Interviewer: Which surface does the binder cover? The target is an M23 family metallopeptidase from Chitinophagaceae, possibly just one domain of it: MKFACTILLFLISGSILHAQTQSDYSIRELKNGSFTTDKTYIYALPFQKGKKVYLVQAYDSKFSHKGENALDFKVKEGTTICAAREGTVIAVRSDSDKGGLKPEHLSDGNFISIQHSDGSVAHYWHLKKDGVVVKVADKVVKGQVIGYSGNTGYSAFPHLHFEVVQNGNQVPTRFSTKKGIKYLRPSKKYLVP

The starting design is a 63-residue minibinder: MSFVKDPFKPLTPEQREAVIKELLEWAKRNGYPYVTEESFKKFDLEYATLRQLVQIMFYLASD

Here is the predicted structure of the unmutated complex.
Amino acid sequence: MKFACTILLFLISGSILHAQTQSDYSIRELKNGSFTTDKTYIYALPFQKGKKVYLVQAYDSKFSHKGENALDFKVKEGTTICAAREGTVIAVRSDSDKGGLKPEHLSDGNFISIQHSDGSVAHYWHLKKDGVVVKVADKVVKGQVIGYSGNTGYSAFPHLHFEVVQNGNQVPTRFSTKKGIKYLRPSKKYLVP
Amino acid sequence: MSFVKDPFKPLTPEQREAVIKELLEWAKRNGYPYVTEESFKKFDLEYATLRQLVQIMFYLASD
């Protein structure tokens, strides 16, 4: 029993290392301009055309955790949020006016969840109170206004937290920007085309 | 920050101090003068995670 459990845990650790290499693989391929192997969906930046947005967190940086593929956009509270990809709204919350960096605020975040045709789900977090303008079962098109940013939930400052989950894992996402298709980097600004 | 295994788990006071010192050093090397210990203390850091400290550093570095 004890030795078998030790061997099993070692094999599980190997799977975690594979997730890290997925992040590295995406960056390496973008540097080489090798898009022939990257067939992933090209997302729209979740803001109105002409908006310049700054990232305070992204994946595949020396500060990100392995397997973490979420993005944090610094935006003022009340910034218009647009659907990054077409899909169906499967969950919303807009009734919270609470937030902060305390454990009690982990359940206070307003959000929108949109399911895509490939079964992946995009989550849009920290929306303002009453800042969701779509309902469950609504179909949305890419670039459609869906809500307004805030600082609700487990959050230190106004921003949009964006993530895509597929098969239970956060997946890296690439975006159409004014300067081409990009995997977004922290401390950089991007213009919505 | 290699010693912090879970970026979503609240840091101990010792870990938090060590992380902030490393972030301040990084900010100094990269020319971000508004990223200071005083700037971090404006936030309630008791339950801050590695992810939040990094978010705060980049937030402070922006203008």

Designer: It covers a patch of strands and loops. The target offers aromatic rings at Tyr54, Phe63, Tyr154 and Phe157, acids at Glu68 and Asp72, and a positive charge at Lys74. The binder meets them mainly with its third helix, helped by its first helix and loops. All structures and binding effects here are computed, and none is measured. Each mutant is compared with the template, meaning the best design so far.

Interviewer: What happens with isoleucine in place of the binder's Ala61, in the third helix?

Designer: The mutant is predicted to bind more weakly. Alanine only grazes the target's Tyr54, and with isoleucine the model finds no reliable placement for the binder. A bulky, branched side chain may fit this edge poorly.

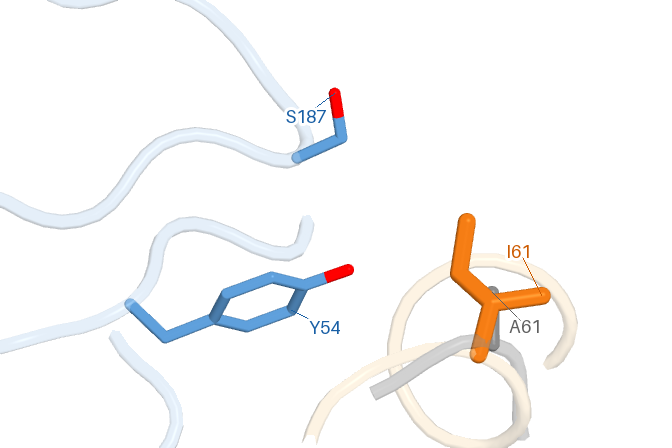
Isoleucine in place of Ala61, overlaid on the earlier pose near target Tyr54 and Ser187, with the old side chain gray, the new one orange and target residues blue. Only one of the repeated predictions is pictured each time, with dashes for its possible hydrogen bonds; the text goes by what most predictions agree on, which may be fewer bonds.

Interviewer: And aspartate in place of Ser62, in the loop after that helix?

Designer: The calculation favors it, and it becomes the template. Serine rests against the target's Tyr54 and hydrogen-bonds to Lys74. Aspartate stays against that ring and forms salt bridges with both Lys74 and Lys189, so matching their positive charge probably explains the gain. The binder's Arg51 and Tyr59 also pick up hydrogen bonds involving backbone.

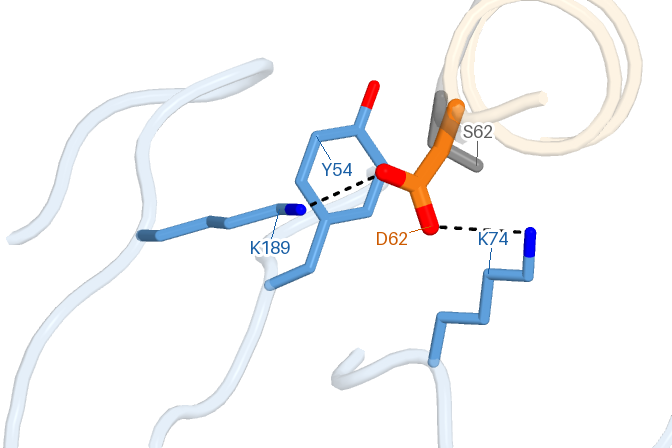
Aspartate in place of Ser62, with target Tyr54, Lys74 and Lys189.

Interviewer: What about phenylalanine in place of Arg51 together with valine in place of Ile56, both in the third helix?

Designer: That mutant is far less likely to bind, by the model, and has no dependable pose. In the template, Arg51 pairs with the target's Glu68 and Asp72, while Ile56 touches its Ala156. Phenylalanine cannot form salt bridges, and valine has a shorter reach. The lost charge is a plausible cause, but the two effects cannot be separated.

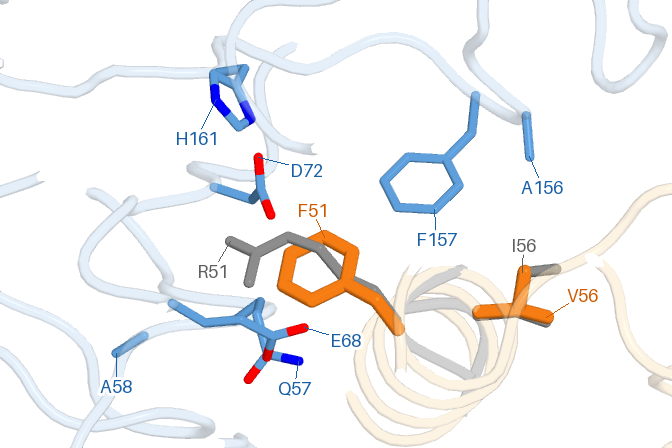
Phenylalanine in place of Arg51 and valine in place of Ile56, overlaid on the earlier pose near target Glu68, Asp72 and Ala156.

Interviewer: Suppose we put tyrosine in place of Phe58, in the same helix, and glycine in place of Asp62.

Designer: Predicted binding is about the same, so the template stays. Tyrosine keeps phenylalanine's contacts with the target's Val56, Phe63, Pro186 and Ser187, and its backbone hydrogen bond to Tyr54. Glycine gives up both salt bridges but makes its own backbone bond to Tyr54. The even result could conceal opposing effects.

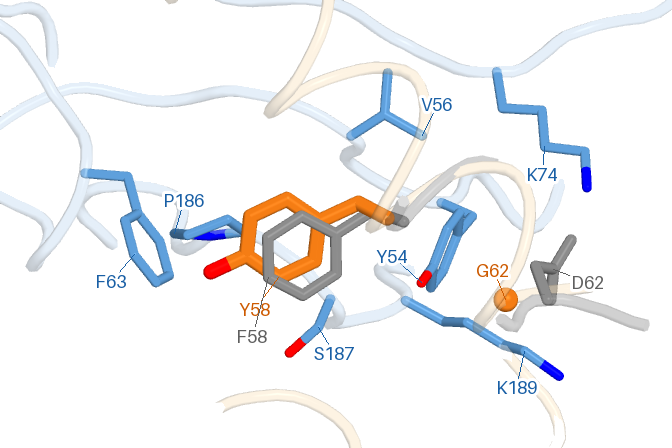
Tyrosine in place of Phe58 and glycine in place of Asp62, with target Tyr54, Val56, Phe63, Lys74 and Lys189.

Interviewer: How does aspartate do in place of Tyr59, one step along the helix?

Designer: It is expected to hurt. Like tyrosine, it touches the target's Lys74 and Phe157, and it even adds a salt bridge to Lys74, but the binder shifts. Perhaps the broad ring suits Phe157 and the lysine's hydrocarbon stem better than a small acid does.

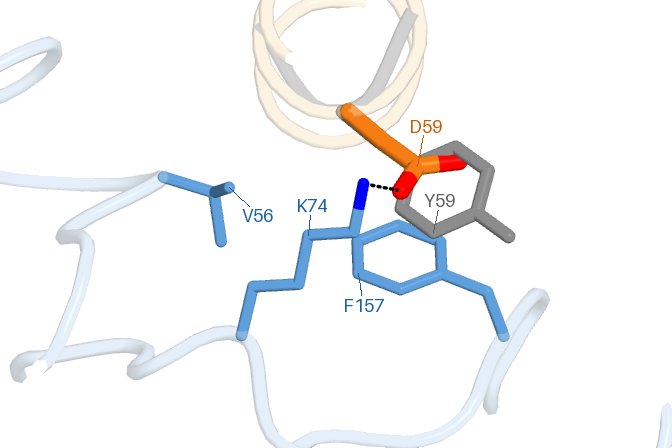
Aspartate in place of Tyr59, with target Val56, Lys74 and Phe157.

Interviewer: Take leucine in place of the binder's Val54, also in that helix, with valine in place of Ile56.

Designer: The calculation strongly disfavors the pair. The template's Val54 sits against the target's Phe63 and its Ile56 against Ala156, whereas the mutant has no trustworthy pose. Both swaps stay hydrophobic, so shape may be the trouble, though neither can be singled out.

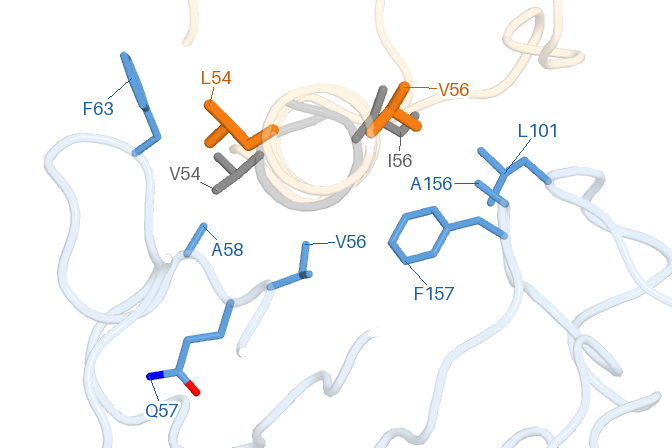
Leucine in place of Val54 and valine in place of Ile56, with target Phe63, Ala156 and Phe157.

Interviewer: And methionine in place of Val54, on its own?

Designer: This is expected to be a much weaker binder. Again the model cannot place it with confidence, and this time a single swap is responsible. The space beside the target's Phe63 may suit compact valine better than a longer chain, which would also fit the leucine mutant.

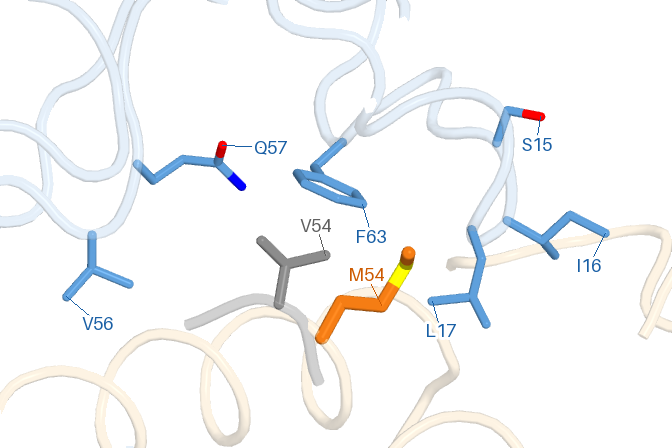
Methionine in place of Val54, with target Val56, Gln57 and Phe63.

Interviewer: What comes of isoleucine in place of Pro7, in an early loop, plus leucine in place of Phe58?

Designer: Together they are predicted to bind far more weakly. Proline touches the target's His65, while isoleucine meets Phe63 instead. Leucine keeps the contact with the target's Val56 but loses Phe63, Pro186 and Ser187. The binder shifts, and its Leu23 and Trp26 also leave Phe63. Either the missing ring or a loop loosened by losing proline could be responsible.

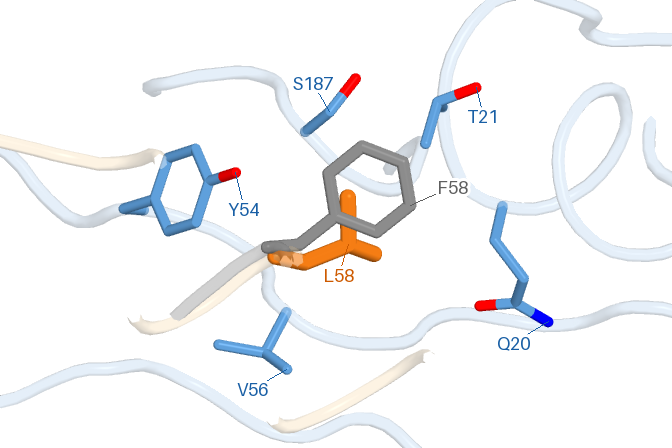
Leucine in place of Phe58, with the old binder overlaid on the new pose near target Tyr54, Val56 and Ser187.

Interviewer: What does valine do in place of Asp62?

Designer: By the model, it makes binding much less likely, and no convincing pose emerges. Valine has no charge or polar group to offer the target's Lys74 and Lys189, which probably matters at this spot.

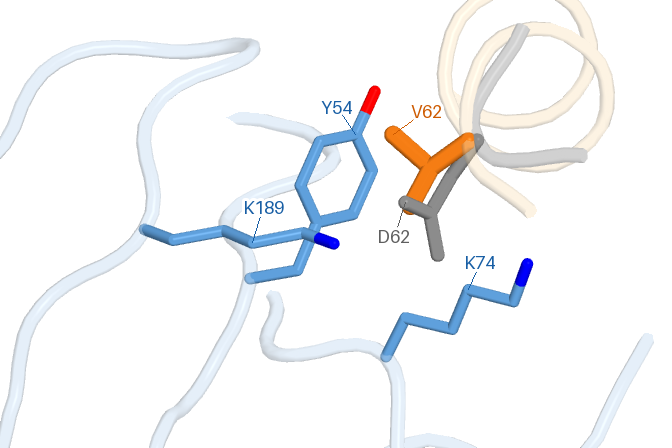
Valine in place of Asp62, overlaid on the earlier pose near target Tyr54, Lys74 and Lys189.

Interviewer: And glycine in place of Asp62, with no other swap?

Designer: That is expected to hurt badly. Glycine cannot make aspartate's salt bridges, and the binder has no reliable placement. Yet the same swap is tolerated alongside tyrosine at binder position 58. That suggests the tyrosine compensates, although the contacts do not show how.

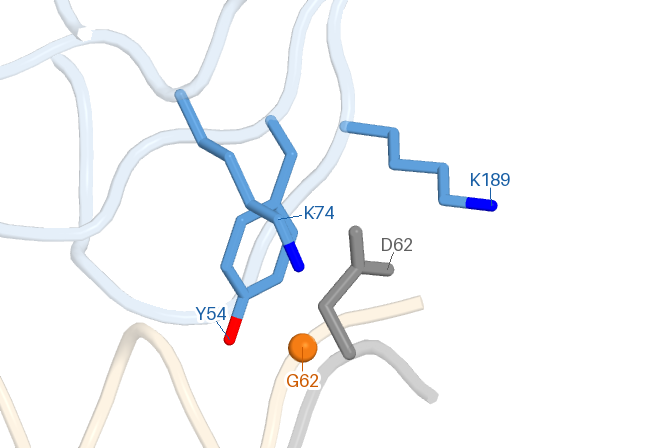
Glycine in place of Asp62, with target Tyr54, Lys74 and Lys189.

Interviewer: How about aspartate in place of Gln52, in the third helix?

Designer: This mutant is predicted to bind more tightly and becomes the template. Both residues lie against the target's Leu101 and Tyr154, but aspartate adds a hydrogen bond to Tyr154. The pose shifts, costing the binder's Tyr47 and Arg51 one hydrogen bond each. The shorter acid may simply be a better-placed acceptor.

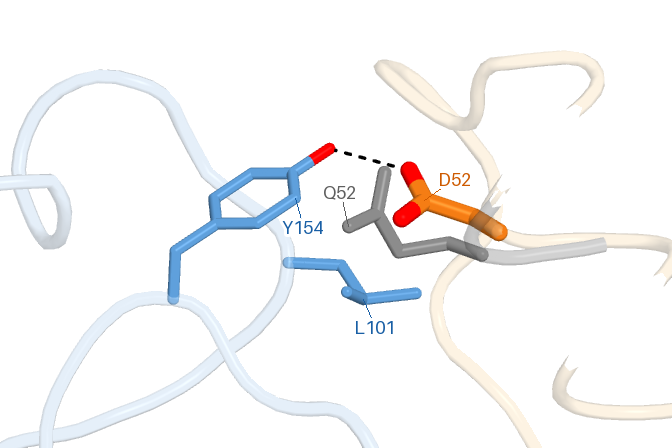
Aspartate in place of Gln52, with target Leu101 and Tyr154.

Interviewer: Consider tyrosine in place of Trp26, in the first helix, along with tyrosine in place of Phe58.

Designer: The pair is favored by the calculation, and both swaps carry forward. In the outgoing template, Trp26 has no consistent contact with the target, whereas Tyr26 lies against the target's Lys62 and Phe63. The binder's Tyr58 keeps the contacts that phenylalanine makes. The smaller ring at position 26 may settle more easily, but Tyr58 could contribute too, so neither gets sole credit.

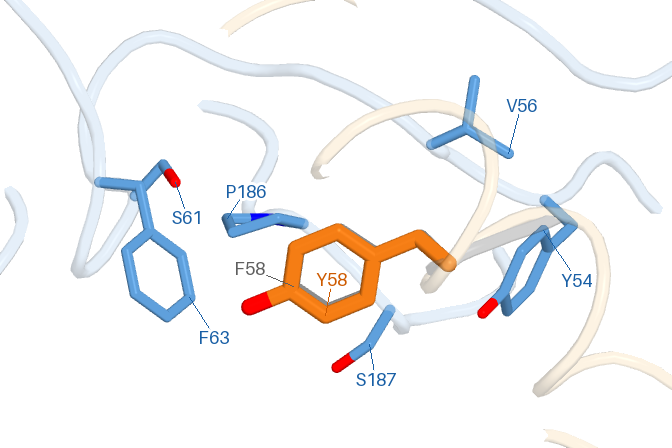
Tyrosine in place of Phe58, with target Tyr54, Val56, Phe63, Pro186 and Ser187.

Interviewer: What about leucine in place of Phe43, in a loop before the third helix?

Designer: The result is expected to be a weaker binder. Phenylalanine reaches the target's Ala156, while leucine makes no lasting contact, probably because it is too short. The binder's Ile56 gains a contact with the target's Phe157, but its Gln55 loses one with the target's Val56.

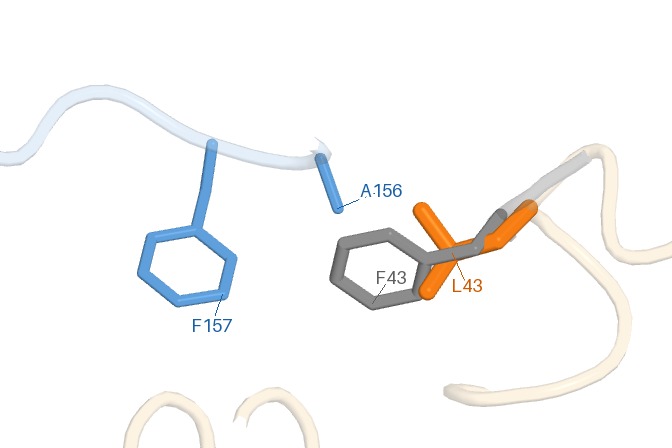
Leucine in place of Phe43, with target Ala156 and Phe157.

Interviewer: And leucine in place of Met1, at the binder's amino terminus?

Designer: The prediction is essentially unchanged, and the template keeps methionine. Either side chain touches the target's Phe63, so this flexible end seems to accept both hydrophobic shapes.

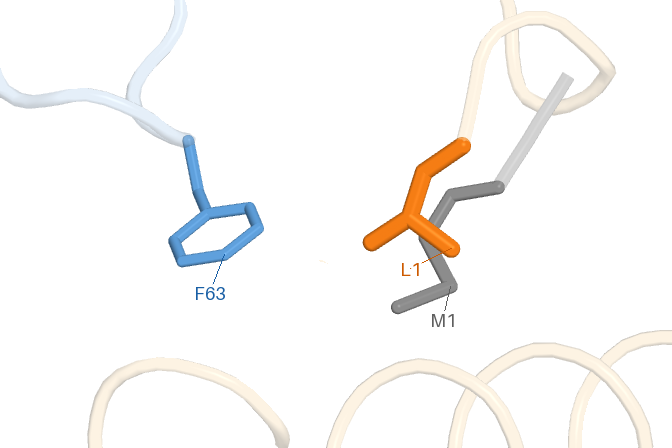
Leucine in place of Met1, with target Phe63.

Interviewer: Now take arginine in place of Ala48, just before the third helix, and lysine in place of Arg51.

Designer: The calculation heavily disfavors them. Alanine only brushes the target's Tyr154, while the new arginine reaches Leu101. Lysine keeps the salt bridge to the target's Asp72 but loses the one to Glu68. The binder's Gln55 also loses its hydrogen bond to His159, and Ile56 leaves Ala156. Arginine's forked head may bridge two acids better than lysine's single amine, though the added bulk and charge at position 48 could also be to blame.

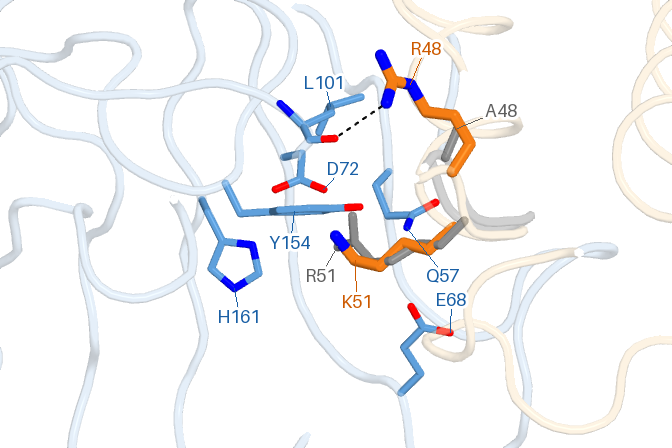
Arginine in place of Ala48 and lysine in place of Arg51, with target Glu68, Asp72, Leu101 and Tyr154.

Interviewer: What happens with tryptophan in place of Tyr47, in the same loop?

Designer: It is expected neither to help nor to hurt, so tyrosine stays. Both rings lie against the target's Lys102 and Pro103, and the larger one finds no new partner. The binder's Tyr58 gains a contact with the target's Phe63, without evident benefit.

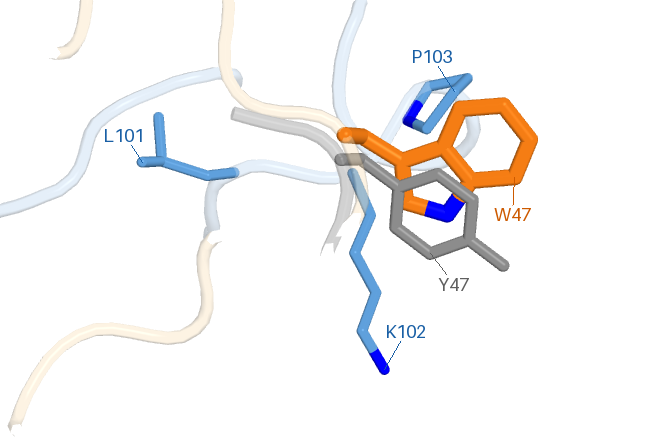
Tryptophan in place of Tyr47, with target Leu101, Lys102 and Pro103.

Interviewer: Which design comes out best overall?

Designer: The one carrying Tyr26, Asp52, Tyr58 and Asp62. It is predicted to bind far more tightly than the start, with a confidently modelled interface. Its sequence is: MSFVKDPFKPLTPEQREAVIKELLEYAKRNGYPYVTEESFKKFDLEYATLRDLVQIMYYLADD

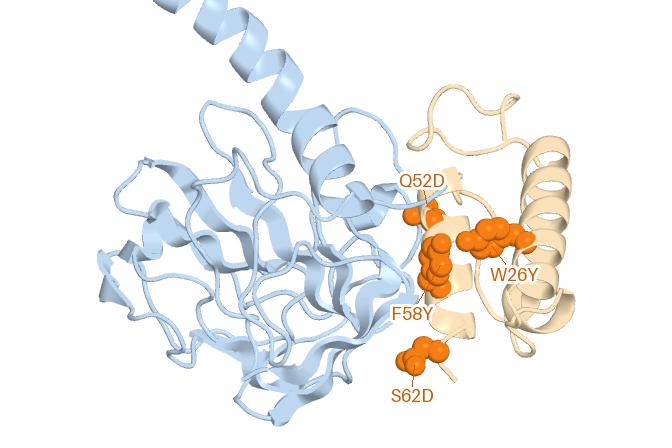
The whole final complex, with the target pale blue, the binder pale orange and the side chains that differ from the start as orange spheres.

Interviewer: So what does this target want from a binder?

Designer: The predictions favor a third helix and nearby loops with well-placed polar groups. They keep the binder's Arg51 between the target's Glu68 and Asp72, and its Gln55 bonded to Asp72 and His159. They prefer aspartate at binder position 52, facing Tyr154, and at 62, facing Lys74 and Lys189.

They also favor close-fitting nonpolar surfaces: compact Val54 and the ring of Tyr26 against the target's Phe63, Phe43 and Ile56 against Ala156, Tyr58 beside Pro186, and Tyr59 against Phe157. Binder positions 1 and 47 each tolerate a similar substitute.

They argue against a longer chain at binder position 54, isoleucine at 61, leucine at 43, and valine or glycine alone at 62. Replacing Arg51, shortening Ile56 and removing the ring at 58 look risky, though each appears only alongside another swap. And as aspartate at 59 shows, an extra salt bridge need not improve predicted binding when it costs a well-placed ring.